The binder covers a face of the ubiquitin-like domain of the Drosophila melanogaster ubiquitin thioesterase Otu1, where strands bearing charged and aliphatic side chains are bordered by a tyrosine-proline-proline loop and a serine-glycine-glutamate loop.

Target sequence: FSVKLKSKKGQFIVNDLNEHTTLGELKTKIVQATDIEATQLHVLVGYPPKPLDLSQQQEQRALKAVGINSGETLIVEEKAAPA

Starting minibinder, 94 residues: SEYAELYRSLSPEGKELFFRFDMADDFLFEVKMQRDSRSPEEIIAKVRSRFRGMFEWLRERLGERVARFMIRVNRRMLVRLLREEGLDEYANLQ

Predicted complex (target, then binder):
């Protein structure tokens, strides 16, 4: 089970996932791959891109429950500062 | 050349979206990750649904002409990539 991360730093593959992997575990791997602070992450899932809710209330949810499957593309960005 | 002219006409934001959403490579990755667990027909049906959803998403942001162009280019590129990888069954379904 693998997903692709697309960020301004490049593309990364996150391996060794399964349907029981939690969103919190995925968030940690995204931070490690992109060096974007966890509180600044803006993640879009799939095509068409949909925002992924990474709040602490969601961290225990399995990837399957949030609709993330093998081969999914995640677009990873830093949140825009309010102007 | 028609594609080159349309690309050059895009705003800076449109050009960024064009490069950001390299759908063909991402959909190839999805096909390769799913092919051991799902039928070719199931996988391509999902890919078609993704192209349709992306057309609607892009149309709202860049207009119908640009959206149609981006989808056409990426669908043609995906077919090419699938054949290069020896996945002709998937390319023929697309």
């Amino acid at each position: 089970f693998s997903v692709k991360l697309k960020s301004k730093k490049g593309q990364f593959i996150v391996n060794d996932l399964n349907e029981h992997t939690t969103l919190g575990e995925l968030k940690t791997k995204i931070v490690q791959a992109t060096d974007i602070e966890a509180t600044q992450l803006h993640v879009l899932v799939g095509y068409p891109p949909k925002p992924l809710d990474l709040s602490q209330q969601q961290e225990q949810r399995a990837l399957k429950a949030v609709g993330i499957n093998s081969g999914e593309t995640l677009i990873v960005e830093e949140k825009a500062a309010p102007a | 050349s028609e594609y080159a002219e349309l690309y050059r006409s895009l705003s800076p934001e449109g050009k960024e979206l064009f490069f950001r959403f390299d759908m063909a490579d991402d959909f190839l990755f999805e096909v390769k990750m799913q092919r051991d667990s799902r039928s070719p027909e199931e996988i391509i049906a999902k890919v078609r649904s993704r192209f349709r959803g992306m057309f609607e998403w892009l149309r709202e942001r860049l207009g119908e002409r640009v959206a149609r162009f981006m989808i056409r280019v990426n669908r043609r590129m995906l077919v090419r990539l699938l054949r290069e990888e020896g996945l002709d069954e998937y390319a023929n379904l697309q």

All structures and effects on binding described here come from computation, not from experiment. Each round makes one or two swaps in the binder and compares the result with the reference, the best design so far. Swaps are carried forward only where stated.

Round 1 makes p.Trp57Tyr in helix 4, where the tryptophan lies against target Pro48 and Pro49. The prediction puts the variant level with the starting design. Tyrosine covers the same prolines, suggesting that either aromatic ring suits this loop.

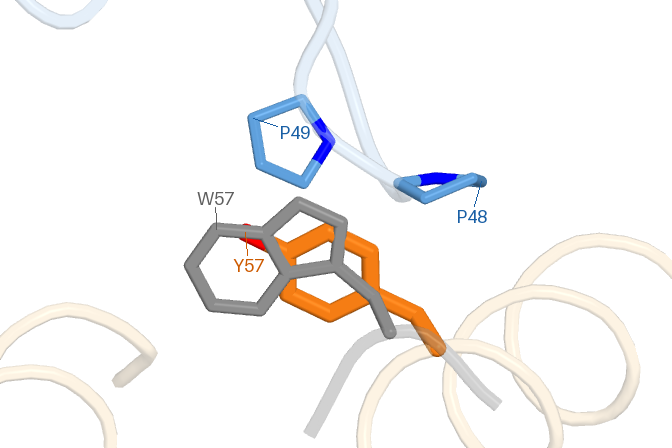
The p.Trp57Tyr swap beside target Pro48 and Pro49, with the old side chain in gray, the new one in orange and target residues in blue. Throughout, dashed lines are the polar contacts of just the one model drawn; the discussion ignores those that don't recur across predictions.

Round 2 combines p.Trp57Tyr, over those prolines, with p.Asp22Gln, at a loop residue that grazes target Lys6. The pair comes out ahead in the prediction and becomes the reference. Both positions keep their contacts. Since the tyrosine alone made no difference, the gain probably depends on Gln22, although its faint contact does not explain why.

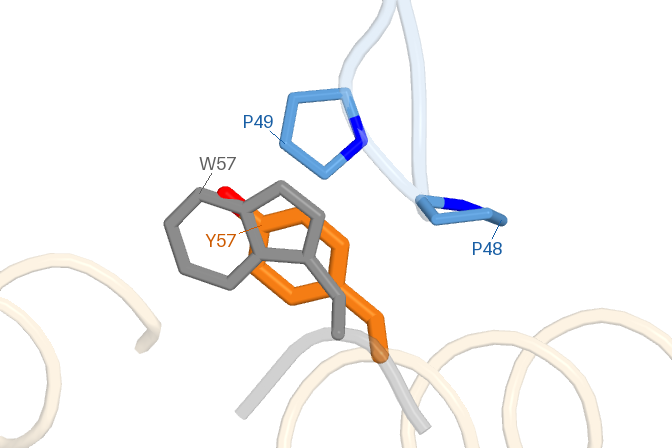
The p.Trp57Tyr swap of round 2, with target Pro48 and Pro49.

Round 3 tests p.Glu30Tyr in helix 3, where the glutamate rests on target Gly71. The predicted result is a tie. Tyrosine only skims target Ser70, Gly71 and Glu72, so its ring seems to find little extra surface to bury.

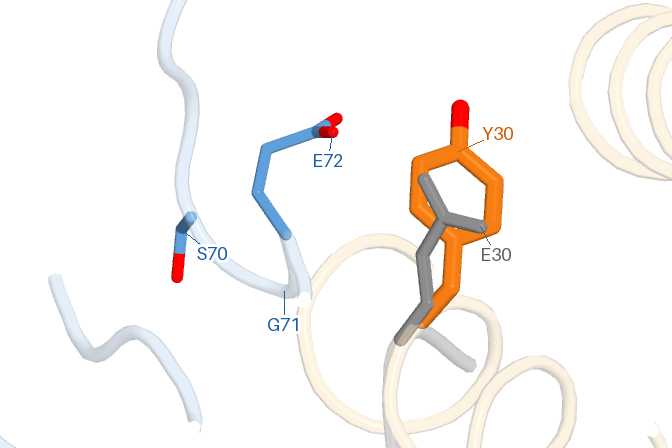
The p.Glu30Tyr swap near target Ser70, Gly71 and Glu72.

Round 4 pairs p.Glu30Ser, again at target Gly71, with p.Met54Tyr, at a helix 4 methionine touching target Tyr47 and Pro48. In the prediction, this design comes out behind. Serine hardly reaches Gly71, the new tyrosine meets target Tyr47 and Pro49, and binder Phe21 and Met23 lose contact with Tyr47. A rigid ring may disturb the packing around that loop, but the two swaps cannot be separated.

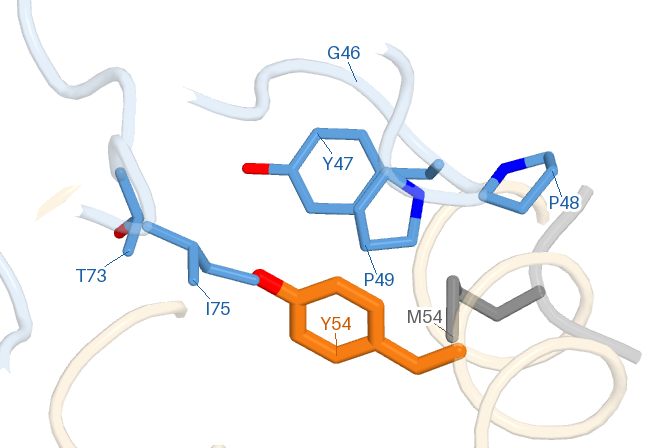
The p.Met54Tyr swap among target Tyr47, Pro48, Pro49 and their neighbors.

Round 5 introduces p.Phe29Arg in helix 3. The phenylalanine lies across target Ser2, Val3, Lys4, Ile13 and Gly71. The variant falls behind in the prediction. Arginine hydrogen bonds to target Ser2, including its backbone, but gives up the broad packing, and exposed polar bonds are probably a poor return for a buried ring.

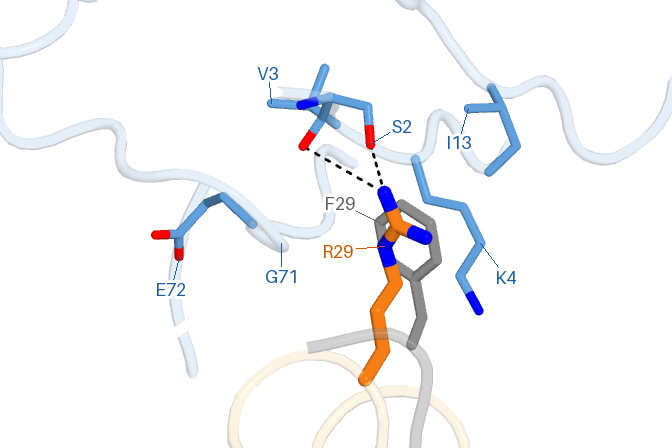
The p.Phe29Arg swap at target Ser2, Val3, Lys4, Ile13 and Gly71.

Round 6 makes p.Arg20Met and p.Arg50Lys. Binder Arg20, in helix 2, touches target Ile75 and forms a salt bridge with Glu77; binder Arg50, in helix 4, pairs with target Glu72 and hydrogen bonds to the Tyr47 backbone. Neither variant nor reference leads in the prediction. Methionine retains Ile75 and makes a backbone hydrogen bond to target Lys6, while lysine retains the Glu72 bridge and leans on Tyr47. The bridge to Glu77 thus appears replaceable.

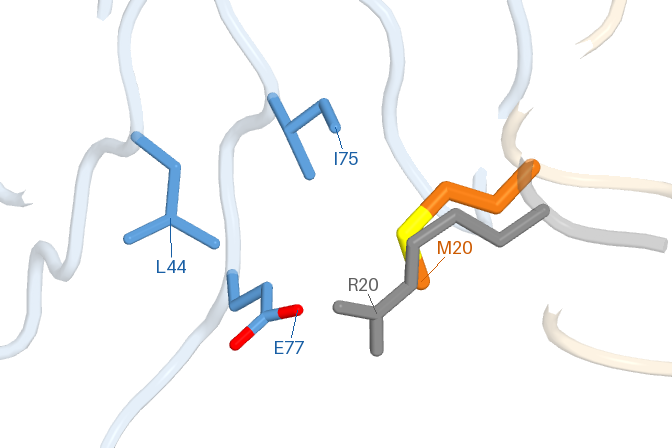
The p.Arg20Met swap with target Leu44, Ile75 and Glu77.

Round 7 changes adjacent helix 4 residues with p.Gly53Phe and p.Met54Trp. The glycine just reaches target Pro48, and the methionine sits against target Tyr47 and Pro48. This pair comes out far behind in the prediction. The binder can no longer be placed reliably, so its new contacts are unknown. Two large rings may leave too little room for the target's proline loop, though neither can be blamed alone.

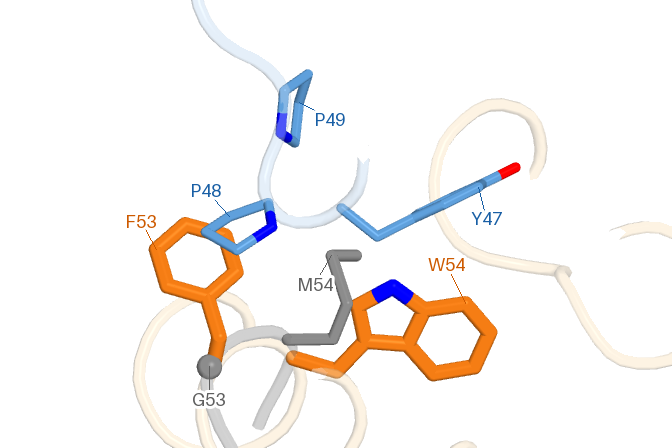
The p.Gly53Phe and p.Met54Trp swaps, laid onto the earlier design's pose, with target Tyr47, Pro48 and Pro49.

Round 8 tries p.Met33Gln in helix 3, where the methionine covers target Ser70 and Gly71. The prediction is essentially unchanged. Glutamine keeps both contacts and adds a hydrogen bond to Ser70, which may only repay the cost of taking its amide out of water.

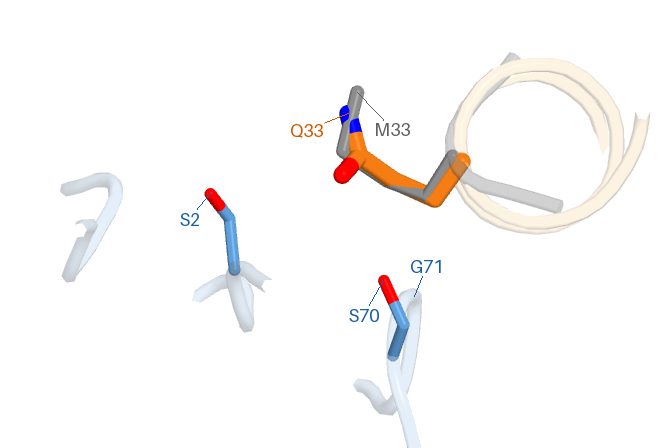
The p.Met33Gln swap beside target Ser2, Ser70 and Gly71.

Round 9 makes p.Asp26Met in helix 3. The aspartate forms salt bridges with target Lys4 and Lys6, hydrogen bonds to Tyr47, and nestles against Lys6, Tyr47 and Thr73. Methionine comes out behind in the prediction. It preserves the packing but loses the bridges and the hydrogen bond, which suggests that filling this space is no substitute for pairing with the lysines.

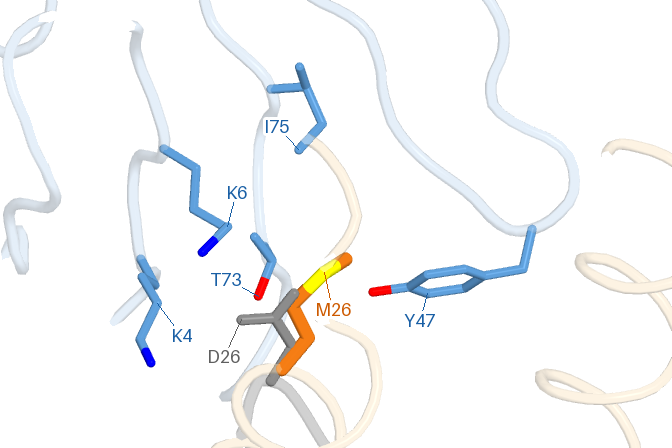
The p.Asp26Met swap among target Lys4, Lys6, Tyr47 and Thr73.

Round 10 joins p.Asp26Thr, at the aspartate bridging those lysines, with p.Phe29Val, at the ring covering the patch around target Val3 and Ile13. The prediction leaves this design far behind, with no dependable bound arrangement. Removing a charge and shrinking a large hydrophobic side chain plausibly weakens two neighboring anchors at once, in unknown proportions.

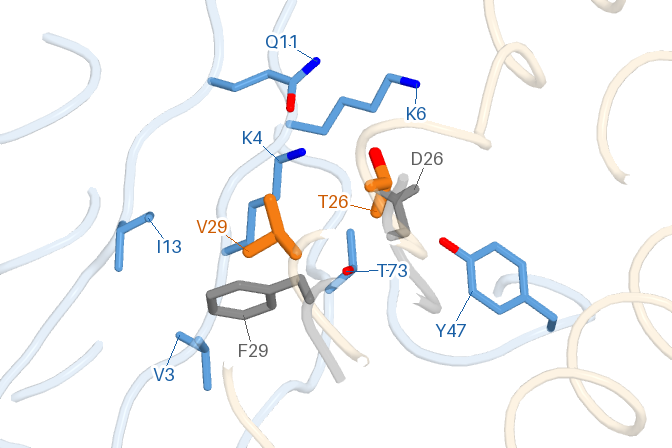
The p.Asp26Thr and p.Phe29Val swaps with target Val3, Lys4, Lys6, Ile13 and Thr73.

Round 11 tests p.Phe21Met in helix 2, whose ring contacts target Tyr47, Pro49 and Ile75. The variant draws level in the prediction. Methionine keeps only Pro49, and binder Gln22 gains a backbone hydrogen bond to target Lys6. The ring seems to contribute less than its contacts would imply.

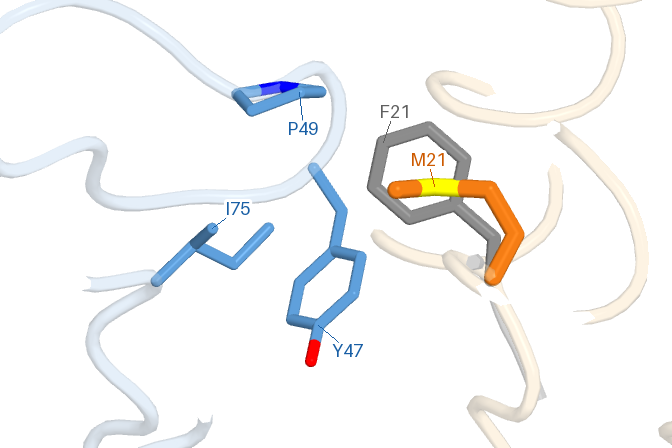
The p.Phe21Met swap facing target Tyr47, Pro49 and Ile75.

Round 12 combines p.Arg50Glu with p.Tyr57Trp. The arginine engages target Glu72 and the Tyr47 backbone, and the tyrosine lies on target Pro48 and Pro49. Little separates variant and reference in the prediction. Tryptophan keeps the prolines, while the glutamate puts a negative charge near Glu72. The contacts do not explain this tolerance, though water may screen the repulsion.

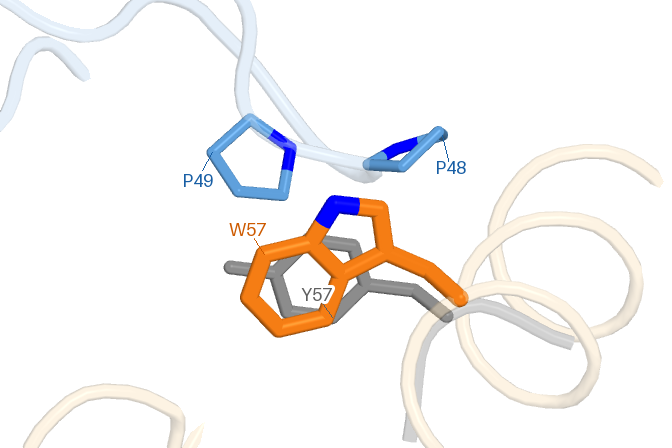
The p.Tyr57Trp swap over target Pro48 and Pro49.

Round 13 makes p.Met33Glu, at the methionine covering target Ser70 and Gly71. It comes out ahead in the prediction and is carried forward. Glutamate stays against Gly71 and hydrogen bonds to the backbone of target Ser2. Because the similarly shaped glutamine brought no gain, the charge or the different bonding partner may be responsible.

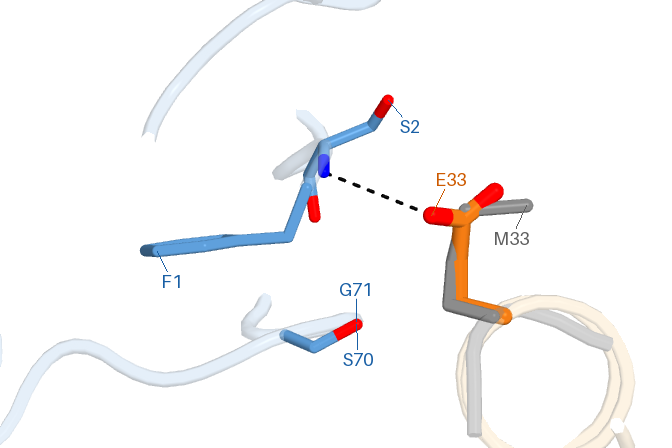
The p.Met33Glu swap with target Phe1, Ser2, Ser70 and Gly71.

Round 14 introduces p.Glu30Thr, at the glutamate resting on target Gly71. The prediction places it ahead, making it the new reference. Threonine hydrogen bonds to the Gly71 backbone, a bond that neither tyrosine nor serine made and a likely source of the gain. The advance comes even though binder Glu33 and Arg50 lose their bonds to the target backbone.

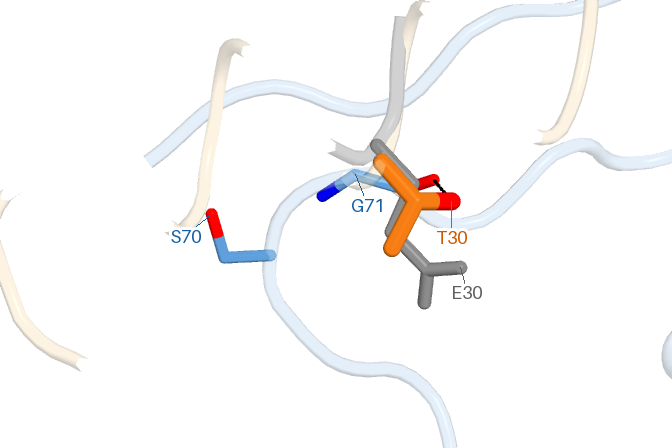
The p.Glu30Thr swap beside target Ser70 and Gly71.

Round 15 tries p.Gln22Asp, where the loop glutamine brushes target Lys6 and Gln11. This variant ends up behind in the prediction. Aspartate grazes Lys6 without forming a salt bridge, and binder Asp26 stops packing against target Tyr47. The result agrees with round 2 and suggests that an acid gains little from merely being near a lysine, though the cause of the penalty is unclear.

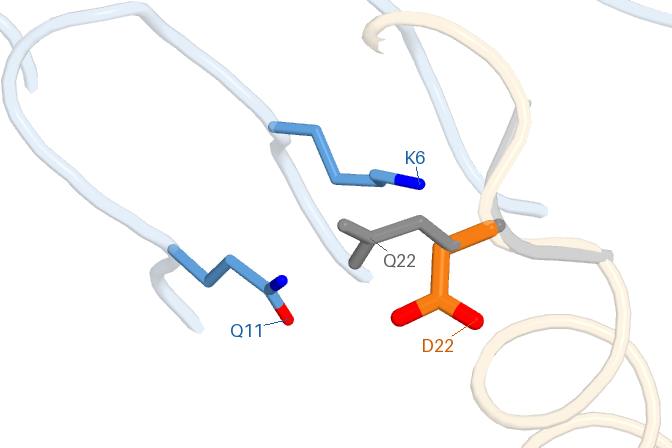
The p.Gln22Asp swap near target Lys6 and Gln11.

Round 16 pairs p.Phe21Gly, at a ring now touching target Pro49 and Ile75, with p.Ser37Arg, at a loop serine that has no lasting contact with the target. Together they come out ahead in the prediction, and both enter the reference. Glycine makes no persistent contact, while arginine reaches target Ser70. Binder Phe19 settles against target Lys6, and binder Glu16 bridges to target Lys8, although it also nears the like charge of Glu77. Binder Asp26 loses its hold on target Tyr47. The interface may have shifted into a better fit, but neither swap can be credited alone.

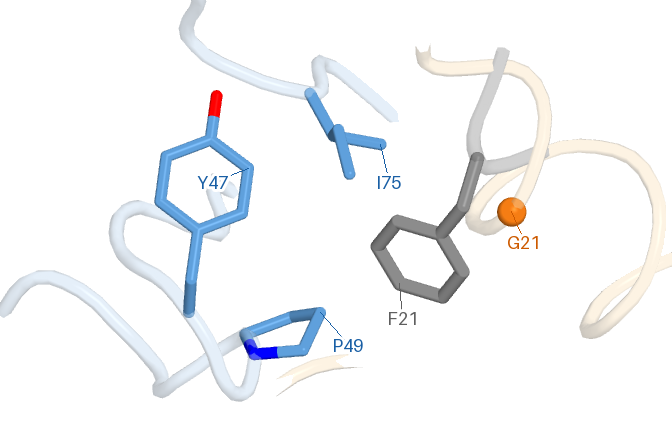
The p.Phe21Gly swap with target Tyr47, Pro49 and Ile75.

Round 17 makes p.Asp26Thr by itself, at an aspartate that still bridges target Lys4 and Lys6 and touches Thr73. Threonine comes out behind in the prediction. It keeps only Thr73, and binder Arg37 leaves target Ser70. As with methionine, the lost negative charge is the likeliest cause.

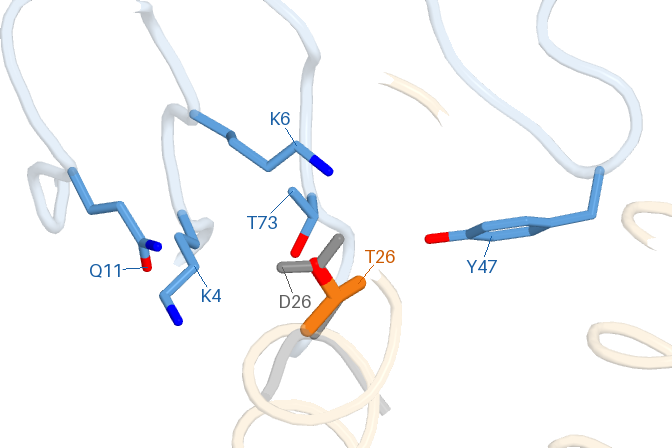
The p.Asp26Thr swap among target Lys4, Lys6, Tyr47 and Thr73.

Round 18 combines p.Phe29Gln, at the ring spanning target Ser2, Val3, Lys4, Ile13 and Gly71, with p.Gln34Ser, at a helix 3 glutamine bonded to the backbone of target Ser70. In the prediction, the pair lands far behind. Neither new residue holds a contact, and binder Thr30 and Arg37 also let go of target Gly71 and Ser70. This stretch of the binder appears to loosen as a whole, and the share of each swap is unresolved.

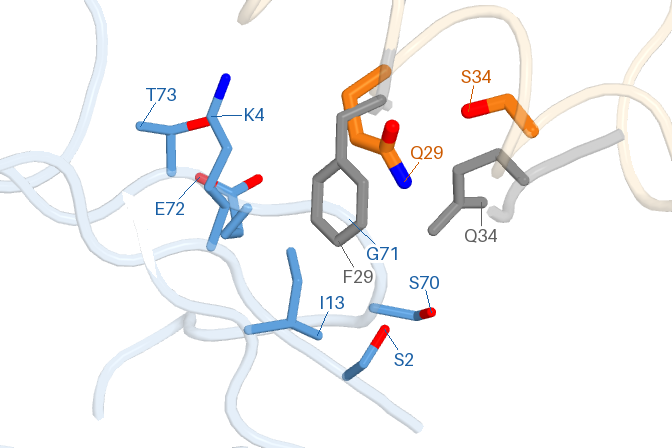
The p.Phe29Gln and p.Gln34Ser swaps with target Ser2, Lys4, Ile13, Ser70 and Gly71.

Round 19 makes p.Phe29Tyr, on the same patch, and p.Thr30Leu, at the threonine bonded to the backbone of target Gly71. The prediction has the variant about even, so the reference stands. Tyrosine keeps most of the ring's packing and hydrogen bonds to the backbone of target Ser2 and Val3, while leucine touches Gly71 without the bond. Both swaps may be neutral, or a gain from one may offset a loss from the other.

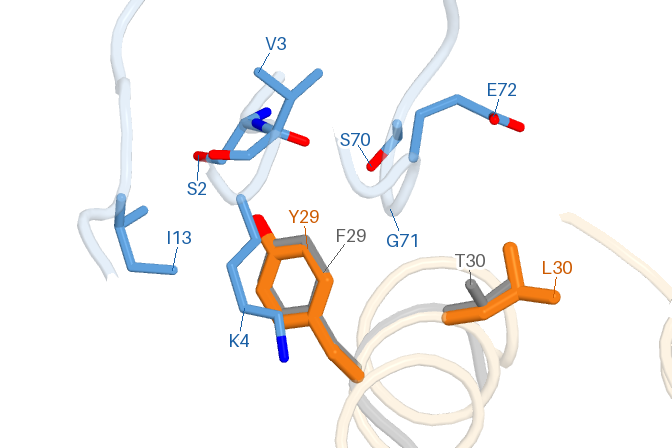
The p.Phe29Tyr and p.Thr30Leu swaps with target Ser2, Val3, Lys4, Ile13 and Gly71.

The best design overall is that of round 16, carrying p.Phe21Gly, p.Asp22Gln, p.Glu30Thr, p.Met33Glu, p.Ser37Arg and p.Trp57Tyr. It comes out far ahead of the starting design in the prediction, and its interface is modelled with confidence.

Final sequence: SEYAELYRSLSPEGKELFFRGQMADDFLFTVKEQRDRRSPEEIIAKVRSRFRGMFEYLRERLGERVARFMIRVNRRMLVRLLREEGLDEYANLQ

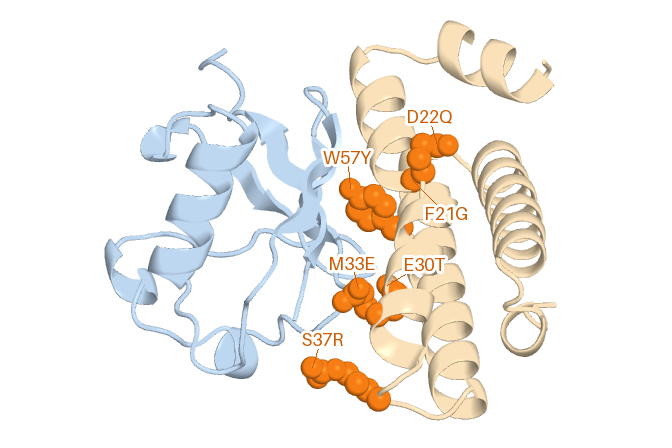
The whole final complex, with the target in pale blue, the binder in pale orange and side chains that differ from the start as orange spheres.

The predictions favor a binder anchored through helix 3, with aspartate at position 26 to pair with target Lys4 and Lys6, and an aromatic ring at 29 to cover the patch around target Val3 and Ile13. Along target Ser70 and Gly71 they favor hydrogen-bonding side chains, with threonine at binder position 30 and glutamate at 33. Binder Gln34 and Arg37 also meet this loop, though neither is tested alone. The target loop from Tyr47 to Pro49 is covered by binder Phe27, Arg50, a flexible Met54 and either tyrosine or tryptophan at 57. Binder positions 20, 21 and 50 appear more forgiving. The changes to avoid, as computed, are removing the charge at 26, replacing the ring at 29 with a nonaromatic side chain, and choosing aspartate over glutamine at 22, along with bulky rings at 53 and 54, for which the evidence comes only from paired swaps.